Q: The target is an HTH dtxR-type domain-containing protein: MADAQKPLTPSAIKYLLTLLELCQKDAGARCMDIAEQLRVTKPSVHSMIENLCAAGLAEKKKYGTVFLTPEGRMQAERYAVCCSLLRGRMQQTLGLNEEDARSAACAVLAQLPDAVPQMMERLSRGY

The starting binder is a nanobody: QVKLQQSGGGLVQPGGSLRLSCAASESIKGPVSMGWYRQAPGNQRELVATIYRSGSTYYADSVKGRFTISRDNAKNTVYLQMNNLEPGDTAVYYCNLYRFKKDGTLEPYWGQGTQVTVSS

Where do they meet?

A: On a mostly helical target surface, where nonpolar L20, M74, V81 and M120 lie among charged residues such as E77, R78 and E121, beside a loop ending in Y127. Numbering is sequential along each chain, not an antibody scheme. All structures and outcomes here are computed predictions, with nothing measured in a lab.

Q: What do F100L and L106K do in the binder's CDR3?

A: They are predicted to diminish binding. Originally, F100 rests against target L20, E21 and Q24, and L106 against target A80 and S84. Losing a ring or adding charge could spoil that packing, but the candidate cannot be placed reliably.

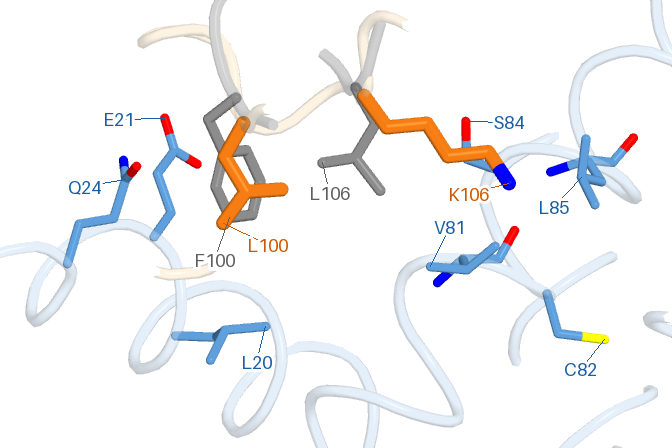
L106K and F100L overlaid on the earlier pose near target L20, Q24 and S84, with old side chains gray, new ones orange and target residues blue. Throughout, dashed lines are the polar contacts of just the one model drawn; the text follows the consensus of the predictions, so the two can differ.

Q: And Y52E, in CDR2?

A: Predicted binding is weaker. The tyrosine lies against target E77 and R78. Glutamate's placement is uncertain, but it removes a broad ring and may bring negative charge too near target E77.

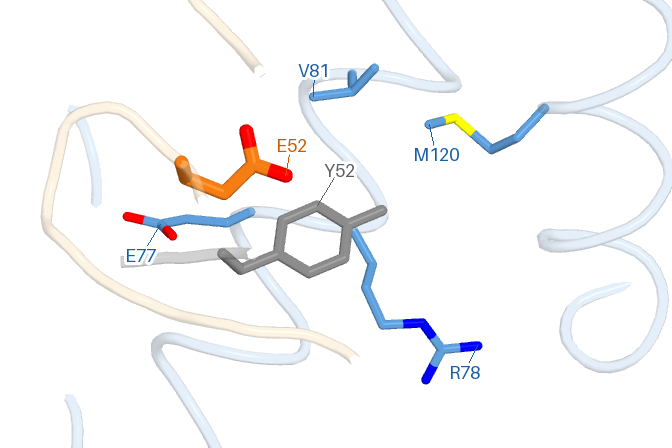
Y52E beside target E77, R78, V81 and M120.

Q: What if V32F in CDR1 accompanies Y52E?

A: This too is predicted to diminish binding. Binder V32 contacts target L20 and E77. No dependable pose emerges, and the larger phenylalanine does not rescue the glutamate mutation.

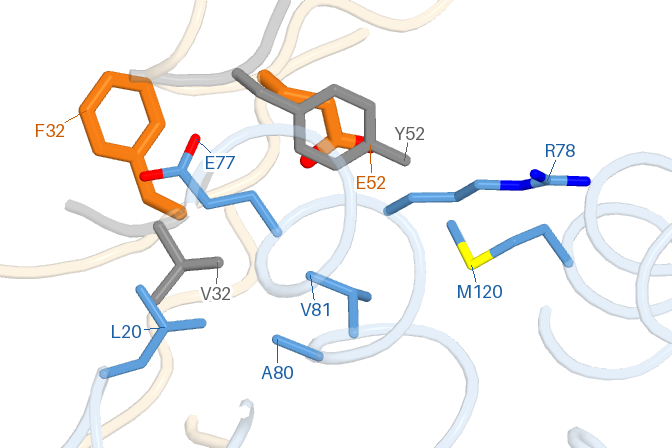
Y52E and V32F near target L20, E77 and R78.

Q: How about Y52N, R53H and T105E?

A: Predicted binding is weaker, so the start remains the working design. Besides losing the ring at 52, the binder gives up R53, which forms a salt bridge to target D26 and a hydrogen bond to target Q24's backbone. T105 in CDR3 only grazes the target. The new contacts are unresolved.

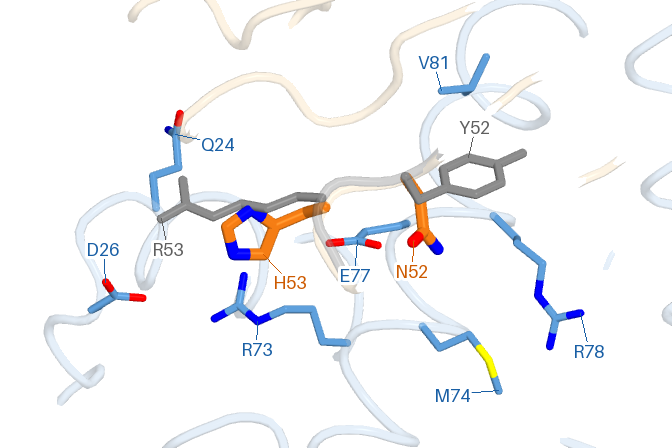
Y52N and R53H overlaid on the earlier pose near target Q24, D26 and E77.

Q: What about S56D in CDR2 with F100Y?

A: The pair is predicted to boost binding and becomes the working design. D56 keeps serine's contact with target M74 and adds a salt bridge to target R78. Y100 stays against target E21 and Q24 but leaves L20. The charge pairing is a plausible cause, though neither mutation is tested alone.

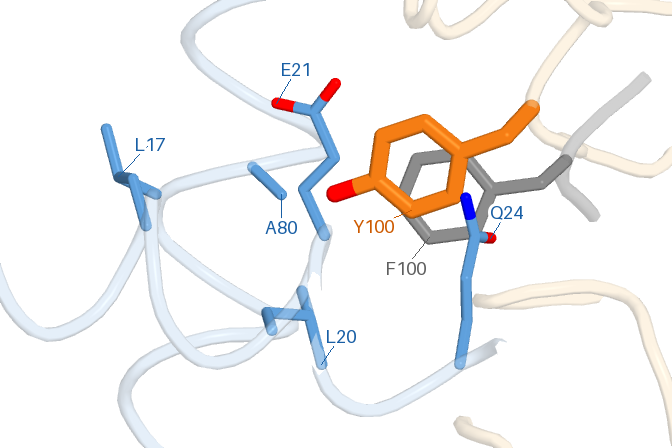
F100Y beside target L20, E21 and Q24.

Q: How do R53K and L106P fare?

A: Predicted binding is much weaker, with no trustworthy pose. Binder L106 touches target A80, and its backbone hydrogen-bonds to target S84 and R87. Proline restricts the backbone and lacks an amide hydrogen, which may disrupt this arrangement. Lysine retains the positive charge that sits near target R73.

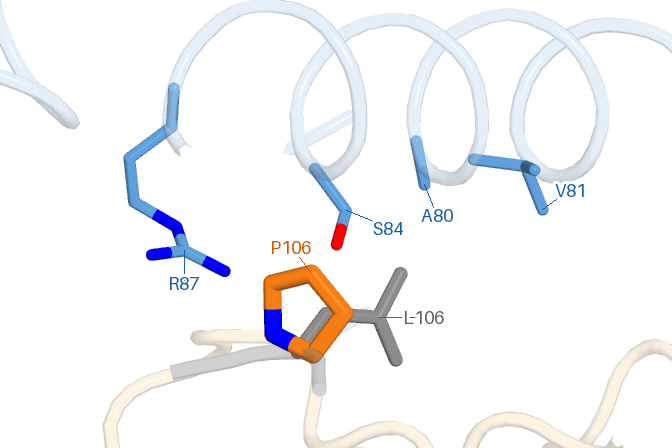
L106P overlaid on the earlier pose near target A80, S84 and R87.

Q: And Y58H alone, in CDR2?

A: It is predicted to boost binding and is kept. Tyrosine's hydrogen bond to target E121 gives way to histidine packing against target P117. The smaller ring may fit more comfortably, though this exchange does not clearly explain the gain.

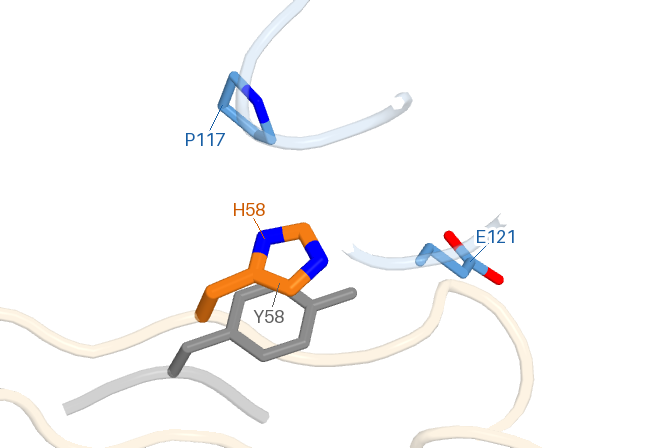
Y58H beside target P117 and E121.

Q: What happens with Y52F and R53G?

A: Predicted binding is stronger, and both carry forward. F52 keeps a ring against target E77 and R78, exchanging contact with V81 for M120. Glycine gives up arginine's bonds to target Q24 and D26, but also removes a positive charge near target R73. Either better ring packing or reduced repulsion could contribute.

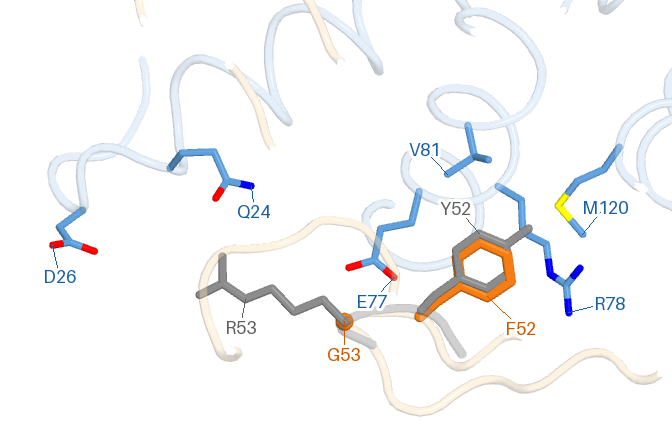
Y52F and R53G among target D26, E77, R78 and M120.

Q: What about S54Y in CDR2 with T105D?

A: Together they are predicted to diminish binding. Binder position 54 keeps its backbone hydrogen bond to target E77 but loses the one from serine's side chain. D105 puts an acid near target E98, which threonine only brushes, so repulsion may play a part.

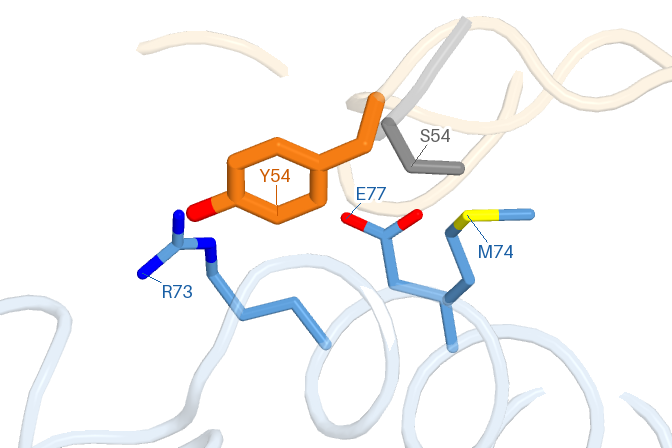
S54Y beside target R73, M74 and E77.

Q: And S33V in CDR1 with Y100N?

A: This candidate's predicted binding is much weaker. Binder S33 skims target V81, while Y100 covers target L20, E21 and Q24. Small, polar asparagine probably cannot replace that ring, although there is no reliable pose to confirm it.

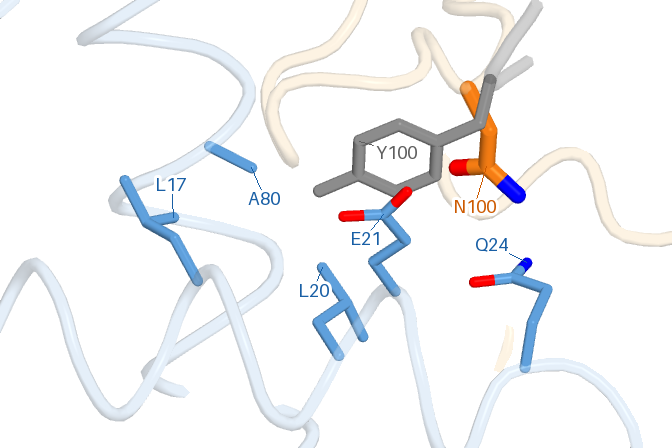
Y100N beside target L20, E21 and Q24.

Q: What do S33R and G53I do?

A: They are predicted to diminish binding sharply. Serine and glycine sit at the fringe of target V81 and E77, respectively. Bulky replacements might crowd the interface, but their placement is unknown.

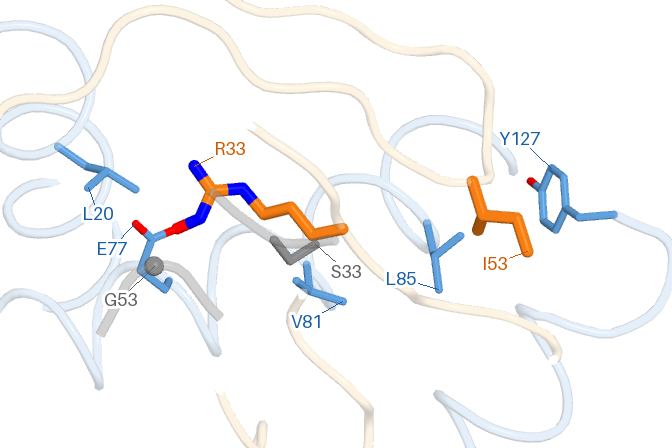
S33R and G53I near target E77, V81 and L85.

Q: How about S33A, S54A and, in CDR3, Y98W?

A: Predicted binding is stronger, and all three enter the working design. Where tyrosine contacts target V81, tryptophan also reaches L85 and Y127, plausibly burying more nonpolar surface. A33 still just skims target V81. A54 loses serine's side-chain bond to target E77, keeps the backbone bond and meets target M74. The credit belongs to the set.

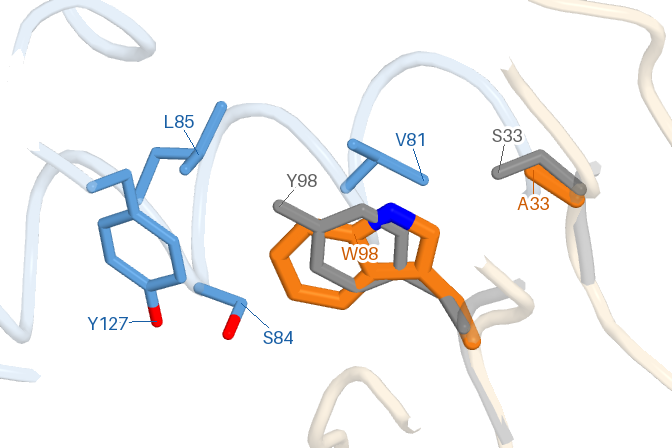
Y98W and S33A near target V81, L85 and Y127.

Q: What of V32P, T57E and Y100I?

A: The combination is predicted to diminish binding. P32 keeps valine's contact with target E77 but loses L20, and E57 in CDR2 loses threonine's backbone hydrogen bond to target R78. I100 touches the same target residues as tyrosine, so the visible losses lie at the other two positions.

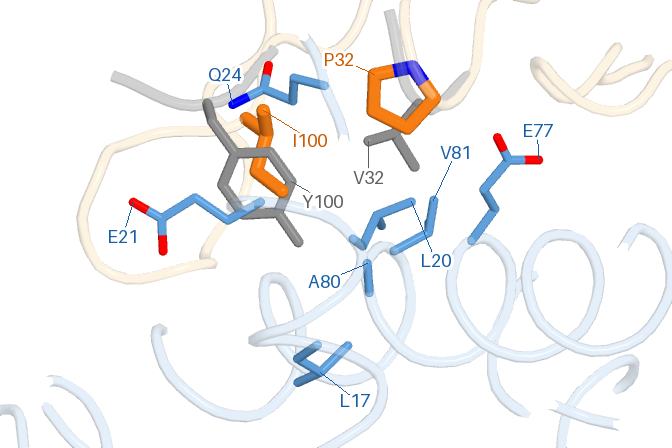
Y100I and V32P near target L20, Q24 and E77.

Q: And P31A in CDR1 with T50I in CDR2?

A: These are predicted to boost binding, and both stay. Isoleucine settles against target M120, which threonine hardly reaches, a sensible match of nonpolar side chains. A31 lightly touches target R73 and E77, where proline has no steady contact. Binder E107 also gains a salt bridge to target R87 while some framework contacts disappear, so the benefit may be distributed.

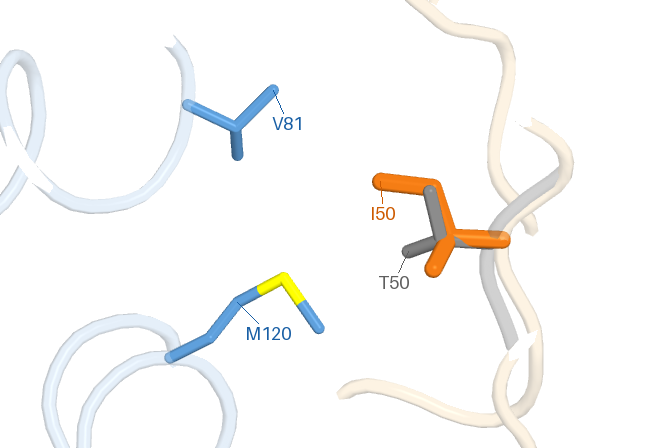
T50I beside target V81 and M120.

Q: What happens with L106K and P108S in CDR3?

A: Predicted binding becomes much weaker. In the working design, L106 lies against target A80 and S84, and P108 against target Y127. Charged and polar replacements may suit this packing poorly, though their own contacts cannot be established.

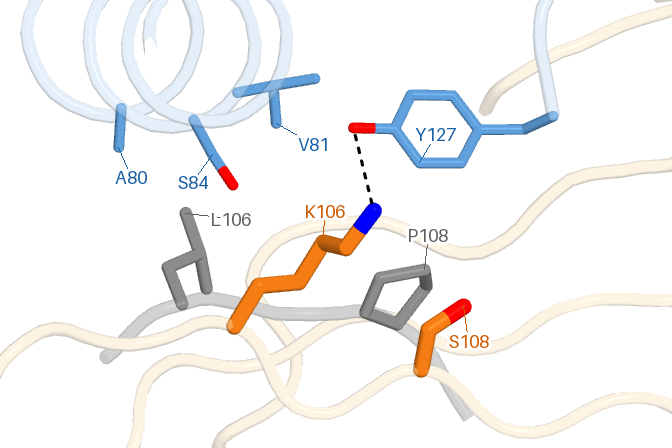
L106K and P108S near target A80, S84 and Y127.

Q: How do I50V, F52E and W98N fare?

A: They are predicted to diminish binding greatly, leaving no credible pose. Between them, the original residues cover target V81, L85, M120 and Y127. Every replacement is smaller and two are polar, which probably strips away much of the hydrophobic contact.

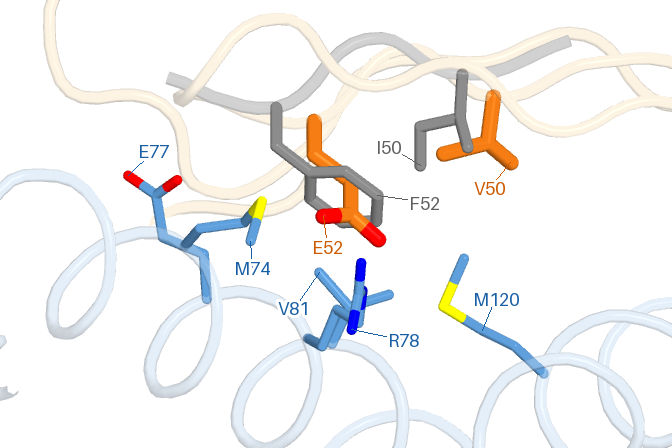
F52E and I50V near target E77, V81 and M120.

Q: What about D56V with Y100F?

A: Predicted binding is weaker. Valine still meets target M74 but loses the salt bridge to R78, and binder T57's backbone bond to that arginine also goes. F100 retains tyrosine's contacts. This points toward the acid at binder position 56 mattering, without isolating it.

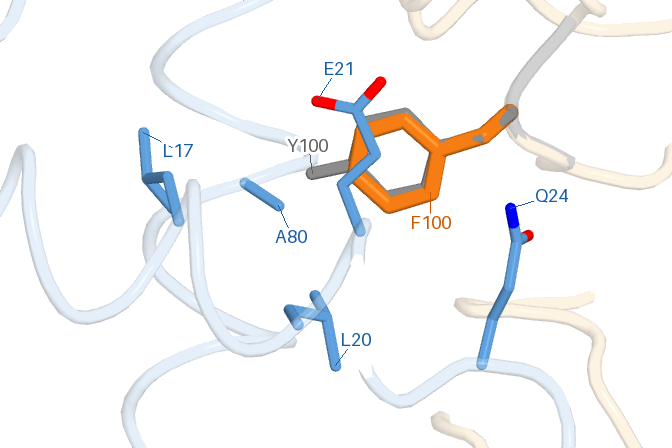
Y100F beside target L20, E21 and Q24.

Q: And G53S with Y100L?

A: Predicted binding is much weaker. Serine adds a side-chain hydrogen bond to target E77, but leucine loses tyrosine's contact with target E21. Elsewhere, binder V32 leaves target L20, and binder L106 and E107 lose their bonds to target S84 and R87. The new bond apparently cannot offset the wider loosening.

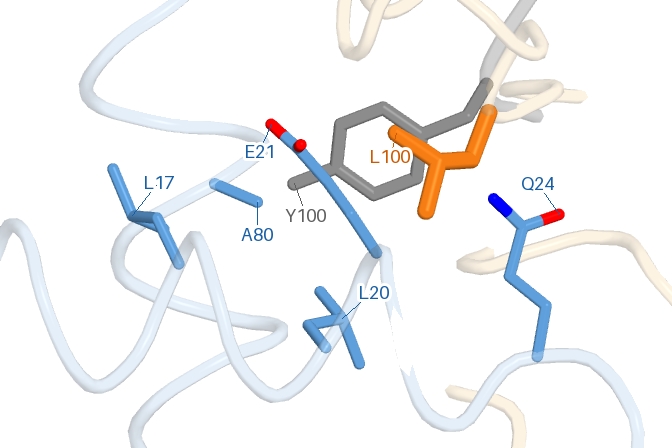
Y100L beside target L20, E21 and Q24.

Q: Which design comes out best overall?

A: The working design carrying P31A, S33A, T50I, Y52F, R53G, S54A, S56D, Y58H, Y98W and F100Y, whose predicted binding is much stronger than the start's.

Its sequence is: QVKLQQSGGGLVQPGGSLRLSCAASESIKGAVAMGWYRQAPGNQRELVAIIFGAGDTHYADSVKGRFTISRDNAKNTVYLQMNNLEPGDTAVYYCNLWRYKKDGTLEPYWGQGTQVTVSS

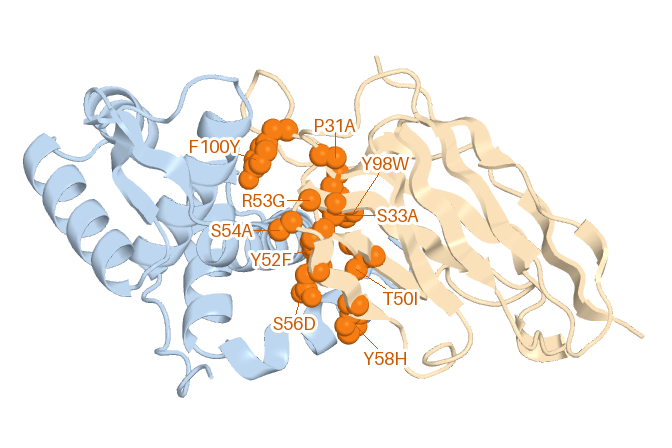
The final complex, with the target pale blue, the binder pale orange and side chains that differ from the start as orange spheres.

Q: What does this target want from a binder?

A: The predictions favor a nonpolar, largely aromatic center: binder I50 on target M120, F52 across target E77, R78, V81 and M120, and W98 on target V81, L85 and Y127. They also favor a ring at binder position 100 over target L20, E21 and Q24, with binder V32, L106 and P108 extending the packing.

Around that center, they favor complementary polar groups: binder D56 with target R78, binder E107 with target R87, and binder H58 near target P117 and E121. Small residues suit binder positions 33, 53 and 54, the latter two holding target E77 through their backbones.

They disfavor glutamate at binder position 52, and candidates with lysine or proline at 106, an acid at 105, bulk at the small positions, or no ring at 100. Most of these preferences come from combined mutations, so they are less certain for any single residue.